Engineer: The target is a DUF1571 domain-containing protein from Burkholderiales: MRRALFALLLACAAASAAAQDPAVAPSEAERLLFLQEHLANVSRPRVLRFRYEEDAPGKARVSDAAVFTLRMREGGPCCDVHGEYLSGAMAVNLPDFTAARANPVVLYFLEGEVRRLERSTGGQAAHFRRQLRIALAETAAVSDSSIQWDAQARPARTVRVVPFARDPFRARFADQADIEYAFVLSDAVPGGVYQMSATLPGAGAPRARRTLTLEEDKR

The starting minibinder is: NEEDNPFSKEGKKKGEKEEKKDEKEAKEWFKLAKALKKGIKEAEESEEAEEPETKAAIKLAKKLIRQLVPKLLRNLLGLFDLHVLGPIPHD

In silico complex, binder last:
């Protein structure tokens, strides 16, 4: 019986109908943030804790946490992931992730930024999501970098993007259109994502900076 | 014009409708990509894995996944589904 070949051909036929339009290959930024198997270096149940910090001149630092509980799957891919992302008005709730291969913290961070813009500007979340995705596809910059982890310099990759810089409606962003997002990725850390940040530039110093940084276990 | 303004009432309403449509499409594309990945695995593990027809079907399925993944990346809701799909096949 040729069941495997027959089933595959049926799936191909269905997919061929759906894939009629030409496709543009993923950008390096999209690959690093959404397609890379960040969780491949997780070989046991773990809790990944990110420290959230928000700083602005003349204001007290805001501190919070994002905590991701990773459970191994029997016979399947790592991992089942439960996230508890920030507190209060900043909290983001997404469904638990089953059989995740990429680290969901990236999606939590992006959604948190979308919701912040929605709250502060009254604009539509769908618009902010679209502009972020377009910018990651088309204008993001990727560079080699390094981090300190276990008291050692470790190689990393940094993705940078200013997704709203040329937005036709930037005047409506309550002076937030120039936010630069940065994503620091390294295979040296569990789960592959070391830090994500949002920086609002200002004269001489940032007007605001938000960071989410992976904590080392020994703290 | 106002339908294109994401800060107007008209633009917000249009965007919500488009987001629901995108969600439905993204779920359909995700199901297809998963079926292709499962089919590839089963074909690679089958007794027919080394036959020319099976190799050709695997190659086609990998190409189709590569064509579907960008649709998920560029759809509003596709990003939430991609974290479970896994690596895009090469070759």
């Amino acid at each position: 019986m040729r069941r495997a070949l027959f089933a595959l051909l049926l799936a191909c036929a269905a997919a061929s109908a759906a894939a009629q339009d030409p496709a543009v290959a993923p950008s390096e930024a999209e690959r690093l943030l959404f397609l890379q198997e960040h969780l491949a270096n997780v070989s046991r149940p773990r809790v990944l804790r990110f420290r959230y910090e928000e700083d602005a001149p003349g204001k007290a630092r805001v501190s919070d946490a994002a905590v991701f509980t990773l459970r191994m799957r029997e016979g399947g891919p790592c991992c089942d992931v439960h996230g508890e992302y920030l507190s209060g008005a900043m909290a983001v709730n997404l469904p638990d992730f089953t059989a995740a291969r990429a680290n969901p913290v990236v999606l939590y961070f992006l959604e948190g930024e979308v919701r912040r813009l929605e709250r502060s500007t009254g604009g539509q979340a769908a618009h902010f999501r679209r502009q972020l995705r377009i910018a990651l596809a088309e204008t993001a910059a990727v560079s080699d970098s390094s981090i300190q982890w276990d008291a050692q310099a470790r190689p990393a990759r940094t993705v940078r993007v200013v997704p709203f810089a040329r937005d036709p409606f930037r005047a409506r962003f309550a002076d937030q259109a120039d936010i630069e997002y940065a994503f620091v990725l390294s295979d040296a850390v569990p789960g592959g994502v070391y830090q994500m940040s949002a920086t609002l530039p200002g004269a001489g110093a940032p007007r605001a900076r938000r960071t989410l940084t992976l904590e080392e276990d020994k703290r | 014009n106002e339908e294109d303004n994401p800060f107007s009432k008209e633009g917000k309403k249009k965007g919500e409708k488009e987001e629901k449509k995108d969600e439905k499409e993204a779920k359909e594309w995700f199901k297809l990509a998963k079926a292709l990945k499962k089919g590839i695995k089963e074909a690679e593990e089958s007794e027919e894995a080394e036959e020319p027809e099976t190799k050709a079907a695997i190659k086609l399925a990998k190409k189709l996944i590569r064509q579907l993944v960008p649709k998920l990346l560029r759809n509003l809701l596709g990003l939430f589904d991609l974290h479970v799909l896994g690596p895009i096949p090469h070759d």

Analyst: All structures and binding changes discussed here are computed predictions, not laboratory measurements.

Engineer: True or false: the binder mutation A43L changes binding very little.

Analyst: True, as predicted. In helix 1, alanine only grazes target A4 and L8, while leucine rests against both and L5. Contacts with target A15 and R2 are lost elsewhere, perhaps cancelling the gain. The starting design remains our baseline.

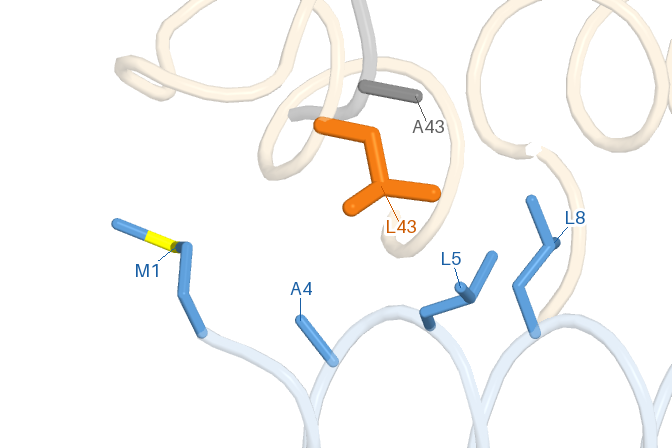
A43L beside target A4, L5 and L8, with the old side chain gray, the new one orange and target residues blue. In every panel, a dashed line is a polar contact in that particular model; a bond that most other predictions lack is treated as absent in the text.

Engineer: True or false: E16D/A57G/G86A weakens binding.

Analyst: False; predicted binding barely shifts, so the baseline stays. In helix 2, glycine gives up most of alanine's contact with target L8, while the new loop alanine engages target R101. D16 in helix 1 merely brushes target Q124. These effects may offset one another.

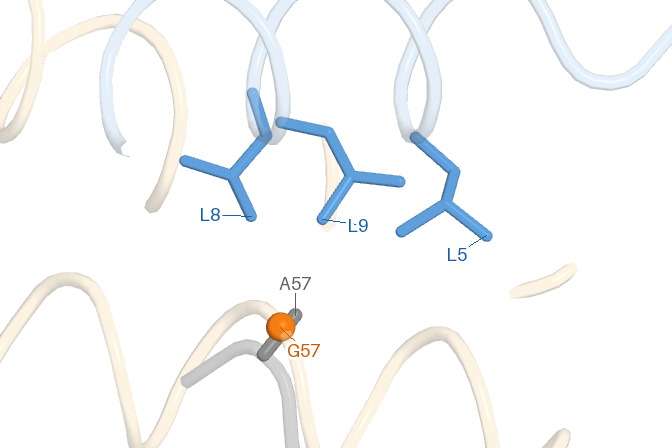
A57G with target L5, L8 and L9.

Engineer: Does L32I improve or worsen binding?

Analyst: Neither; it looks neutral in the model and is not kept. Both isomers lie against target A14 and A15 from helix 1, suggesting this small hydrophobic patch accepts either shape.

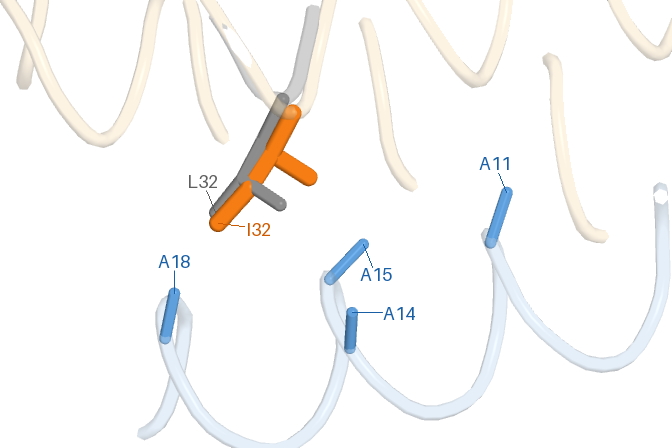
L32I near target A14 and A15.

Engineer: Explain what G15S/H83F/V84N does.

Analyst: It enhances predicted binding and becomes the baseline. In helix 3, phenylalanine keeps histidine's contacts with target F97, A102 and L107, and trades A100 and R101 for F34, N103 and P104. That largely hydrophobic pocket plausibly suits a nonpolar ring. Next door, where valine made little contact, asparagine meets target F97 and hydrogen-bonds to the T98 backbone. Serine in helix 1 settles against target Q124, which glycine only skimmed. This step cannot apportion the credit.

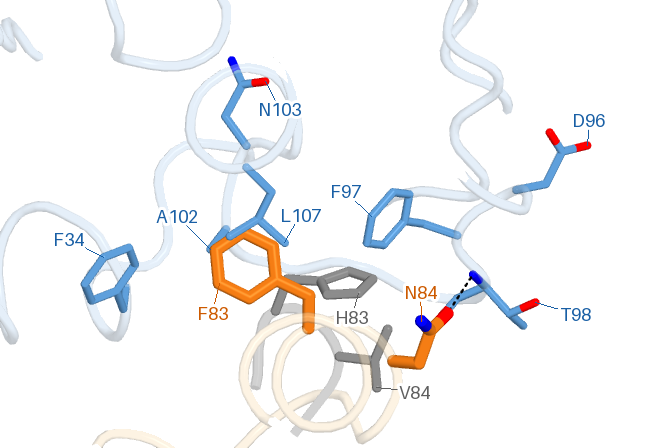
H83F/V84N among target F34, F97, T98, A102 and L107.

Engineer: True or false: F7I changes little relative to that baseline.

Analyst: False; predicted binding deteriorates, so F7 stays. From the binder's opening loop, the ring reaches target T121, G123, F128, F169, R172 and F173. Isoleucine retains only R172, probably lacking the broad, flat surface this aromatic cluster favors.

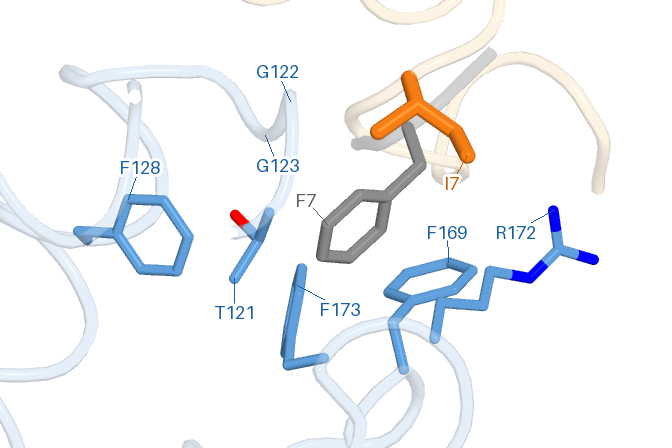
F7I with target F128, F169, R172 and F173.

Engineer: True or false: E48H makes a weaker binder.

Analyst: False; expected binding hardly moves, and the mutation is dropped. Histidine leans on target R2, which the loop glutamate scarcely reaches, but the added contact brings no evident benefit.

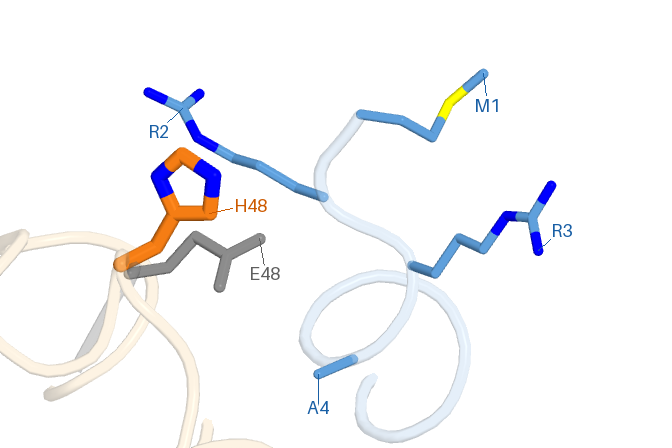
E48H beside target R2.

Engineer: Can you tell me whether N84S helps or hurts?

Analyst: It hurts predicted binding, so N84 stays. Serine preserves the hydrogen bond from helix 3 to the target's T98 backbone but loses contact with F97. Asparagine's extra reach seems useful for doing both.

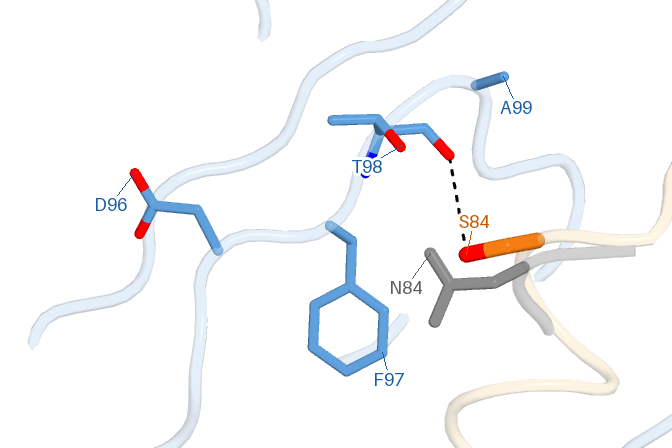
N84S with target F97 and T98.

Engineer: What does L82I do to binding?

Analyst: It impairs modelled binding and is set aside. Leucine in helix 3 only grazes target F34 and L35, whereas isoleucine sits against L35, so the local contacts don't explain the decline. Elsewhere, binder K12 loses packing against target G123 and Q124.

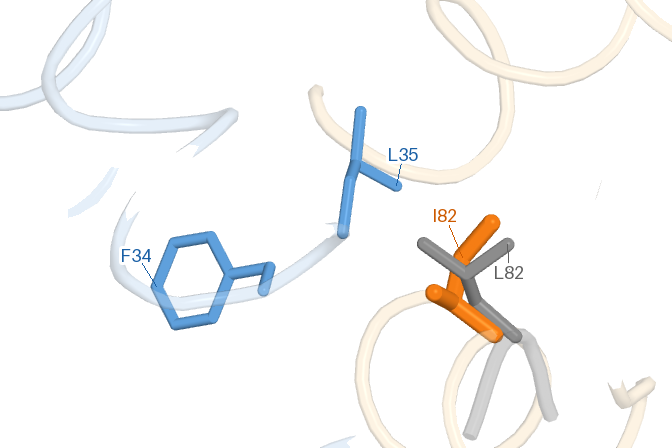
L82I next to target F34 and L35.

Engineer: True or false: K12R/E18N/P87M makes little difference.

Analyst: False; predicted binding deteriorates sharply, and the baseline holds. In helix 1, arginine still touches target Q124 but loses lysine's hydrogen bonds with G122 and Q124, and neutral asparagine forfeits glutamate's salt bridge to target R130. In the closing loop, methionine gives up proline's packing against target P77 and R101. Any of these losses could contribute.

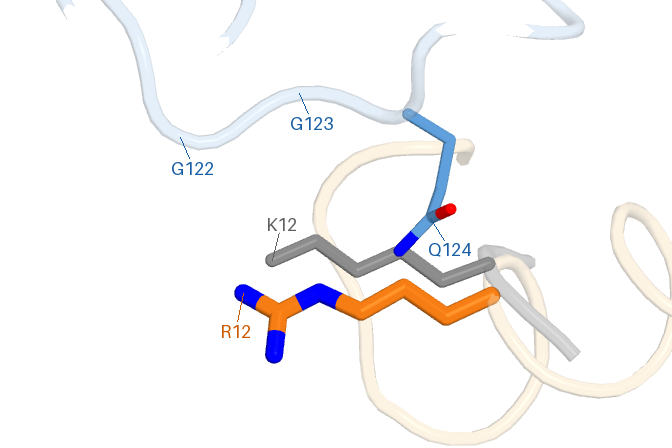
K12R with target G122, G123 and Q124.

Engineer: True or false: F80Q weakens binding.

Analyst: False; it is predicted to bind more strongly and becomes the baseline. Glutamine in helix 3 keeps phenylalanine's contacts with target P95 and F97 and adds hydrogen bonds to the backbone of P95 and D96. An amide can satisfy backbone groups that a phenyl ring cannot, which likely explains the gain.

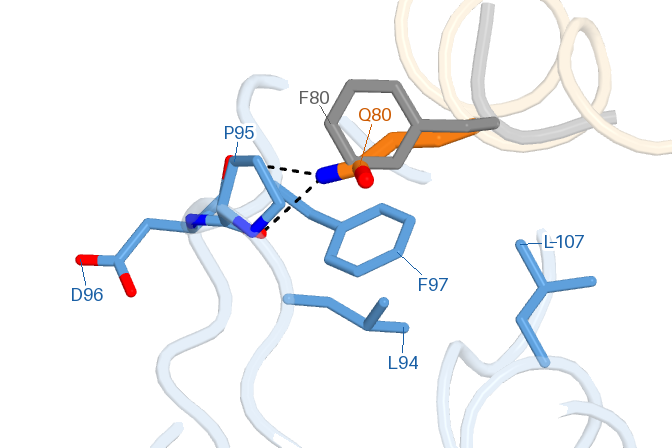
F80Q alongside target P95, D96 and F97.

Engineer: Is L60M better or worse for binding?

Analyst: Neither, in the prediction, so L60 stays. Both side chains contact target C12 from helix 2, and their similar hydrophobic bulk appears interchangeable.

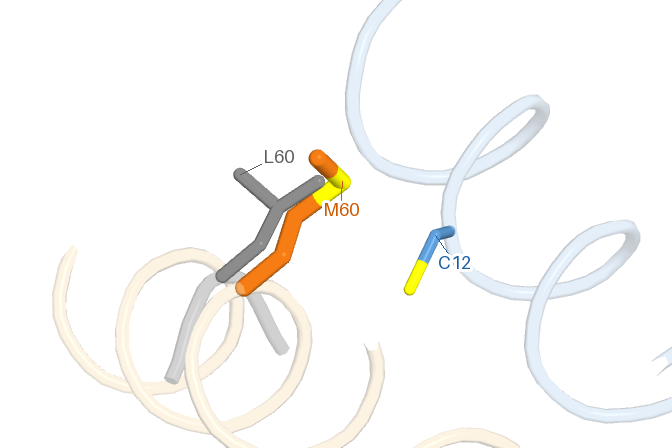
L60M beside target C12.

Engineer: Explain the effect of F83M.

Analyst: It greatly impairs predicted binding, so F83 stays. Methionine still reaches target F34, F97, A102 and L107 from helix 3, but loses N103 and P104. A flexible chain apparently fills this pocket less well than a rigid ring.

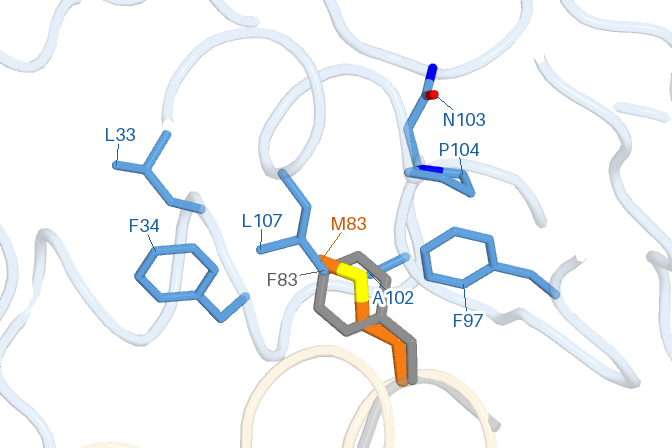
F83M among target F34, F97, N103, P104 and L107.

Engineer: True or false: L79V leaves binding much the same.

Analyst: False; computed binding declines, and leucine is retained. Both residues contact target F34 and L107 from helix 3, so the partners alone don't explain it. Valine is shorter and less favorable in helices, which might account for neighboring binder residues losing target A137 and R129.

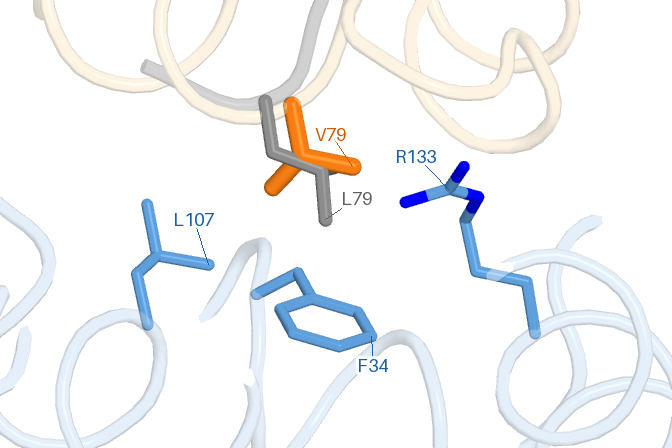
L79V with target F34, L107 and R133.

Engineer: True or false: E16D/L64E/G86P makes a weaker binder.

Analyst: True, far weaker in the model, so none is kept. Glutamate in helix 2 retains leucine's contacts with target C12, A15 and S16 and adds a hydrogen bond to S16, but placing a charge against this mostly nonpolar surface is probably costly. Positions 16 and 86 have only glancing contacts before and after, although proline could strain the loop. The cause is not isolated.

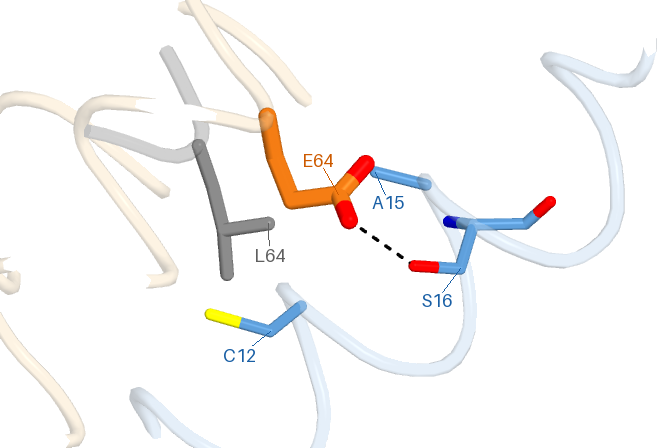
L64E beside target C12, A15 and S16.

Engineer: Does L73K improve or worsen binding?

Analyst: It worsens predicted binding, so L73 stays. Leucine in helix 2 nestles against target P26, F34 and L35. Lysine exchanges those for a salt bridge with target E30, while binder R74 loses its own bridge to E30. Hydrophobic packing seems to be sacrificed for no net gain in charge pairing.

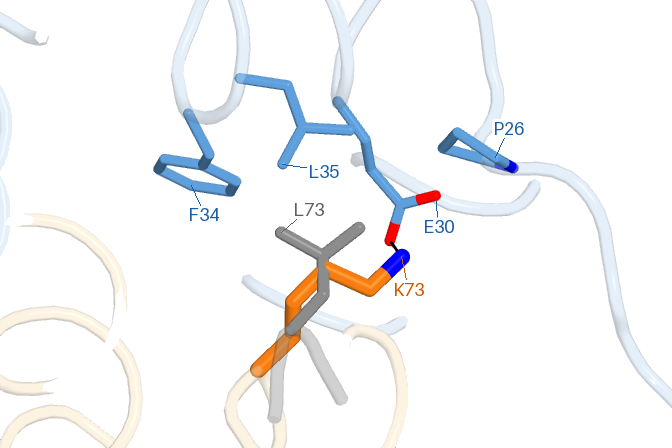
L73K with target P26, E30, F34 and L35.

Engineer: Explain what L76P does.

Analyst: It enhances predicted binding and becomes the baseline. The loop leucine lies against target R129 and R133, which proline only brushes, so direct contacts don't explain the gain. Proline may stiffen the turn between helices 2 and 3. Elsewhere, binder R74 and P87 gain packing against target E30 and P77 respectively, while binder K12 loses its hydrogen bonds.

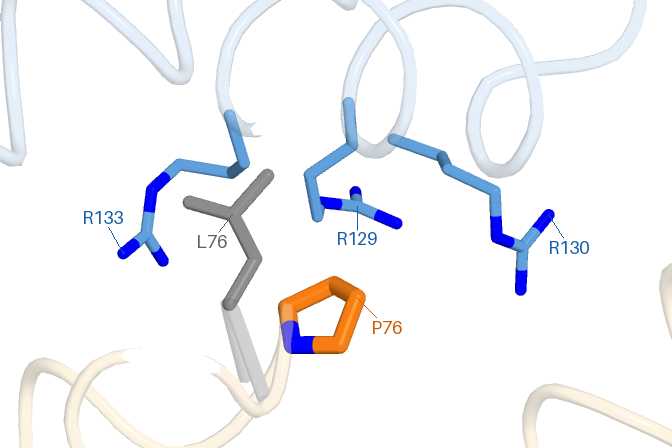
L76P near target R129, R130 and R133.

Engineer: Which design comes out best overall?

Analyst: The one carrying G15S/L76P/F80Q/H83F/V84N, predicted to bind far better than the start, with a confidently modelled interface: NEEDNPFSKEGKKKSEKEEKKDEKEAKEWFKLAKALKKGIKEAEESEEAEEPETKAAIKLAKKLIRQLVPKLLRNPLGLQDLFNLGPIPHD

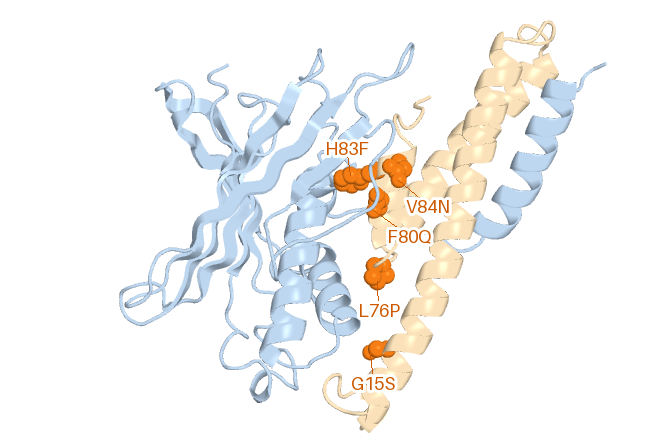
The final complex, with the target pale blue, the binder pale orange and side chains that differ from the start as orange spheres.

Engineer: What does this target want from a binder?

Analyst: The predictions favor two aromatic anchors: binder F7 among target F128, F169 and F173, and binder F83 in the pocket lined by target F34, F97, P104 and L107. They favor leucines at binder positions 73, 79 and 82, around target F34 and L35. Along the target's P95 to T98 loop, they prefer the amides of binder Q80 and N84, which both pack and hydrogen-bond to backbone. Proline is favored at binder position 76, possibly for loop shape.

They argue against replacing the anchor rings with nonaromatic chains, putting beta-branched residues at 79 or 82, shortening N84 or placing lysine at 73. Charge at binder position 64 and losing the salt bridge from binder E18 to target R130 are also suspect, though each appears only alongside other mutations. Hydrophobic swaps at binder positions 32, 43 and 60, facing the target's first helix, make little predicted difference.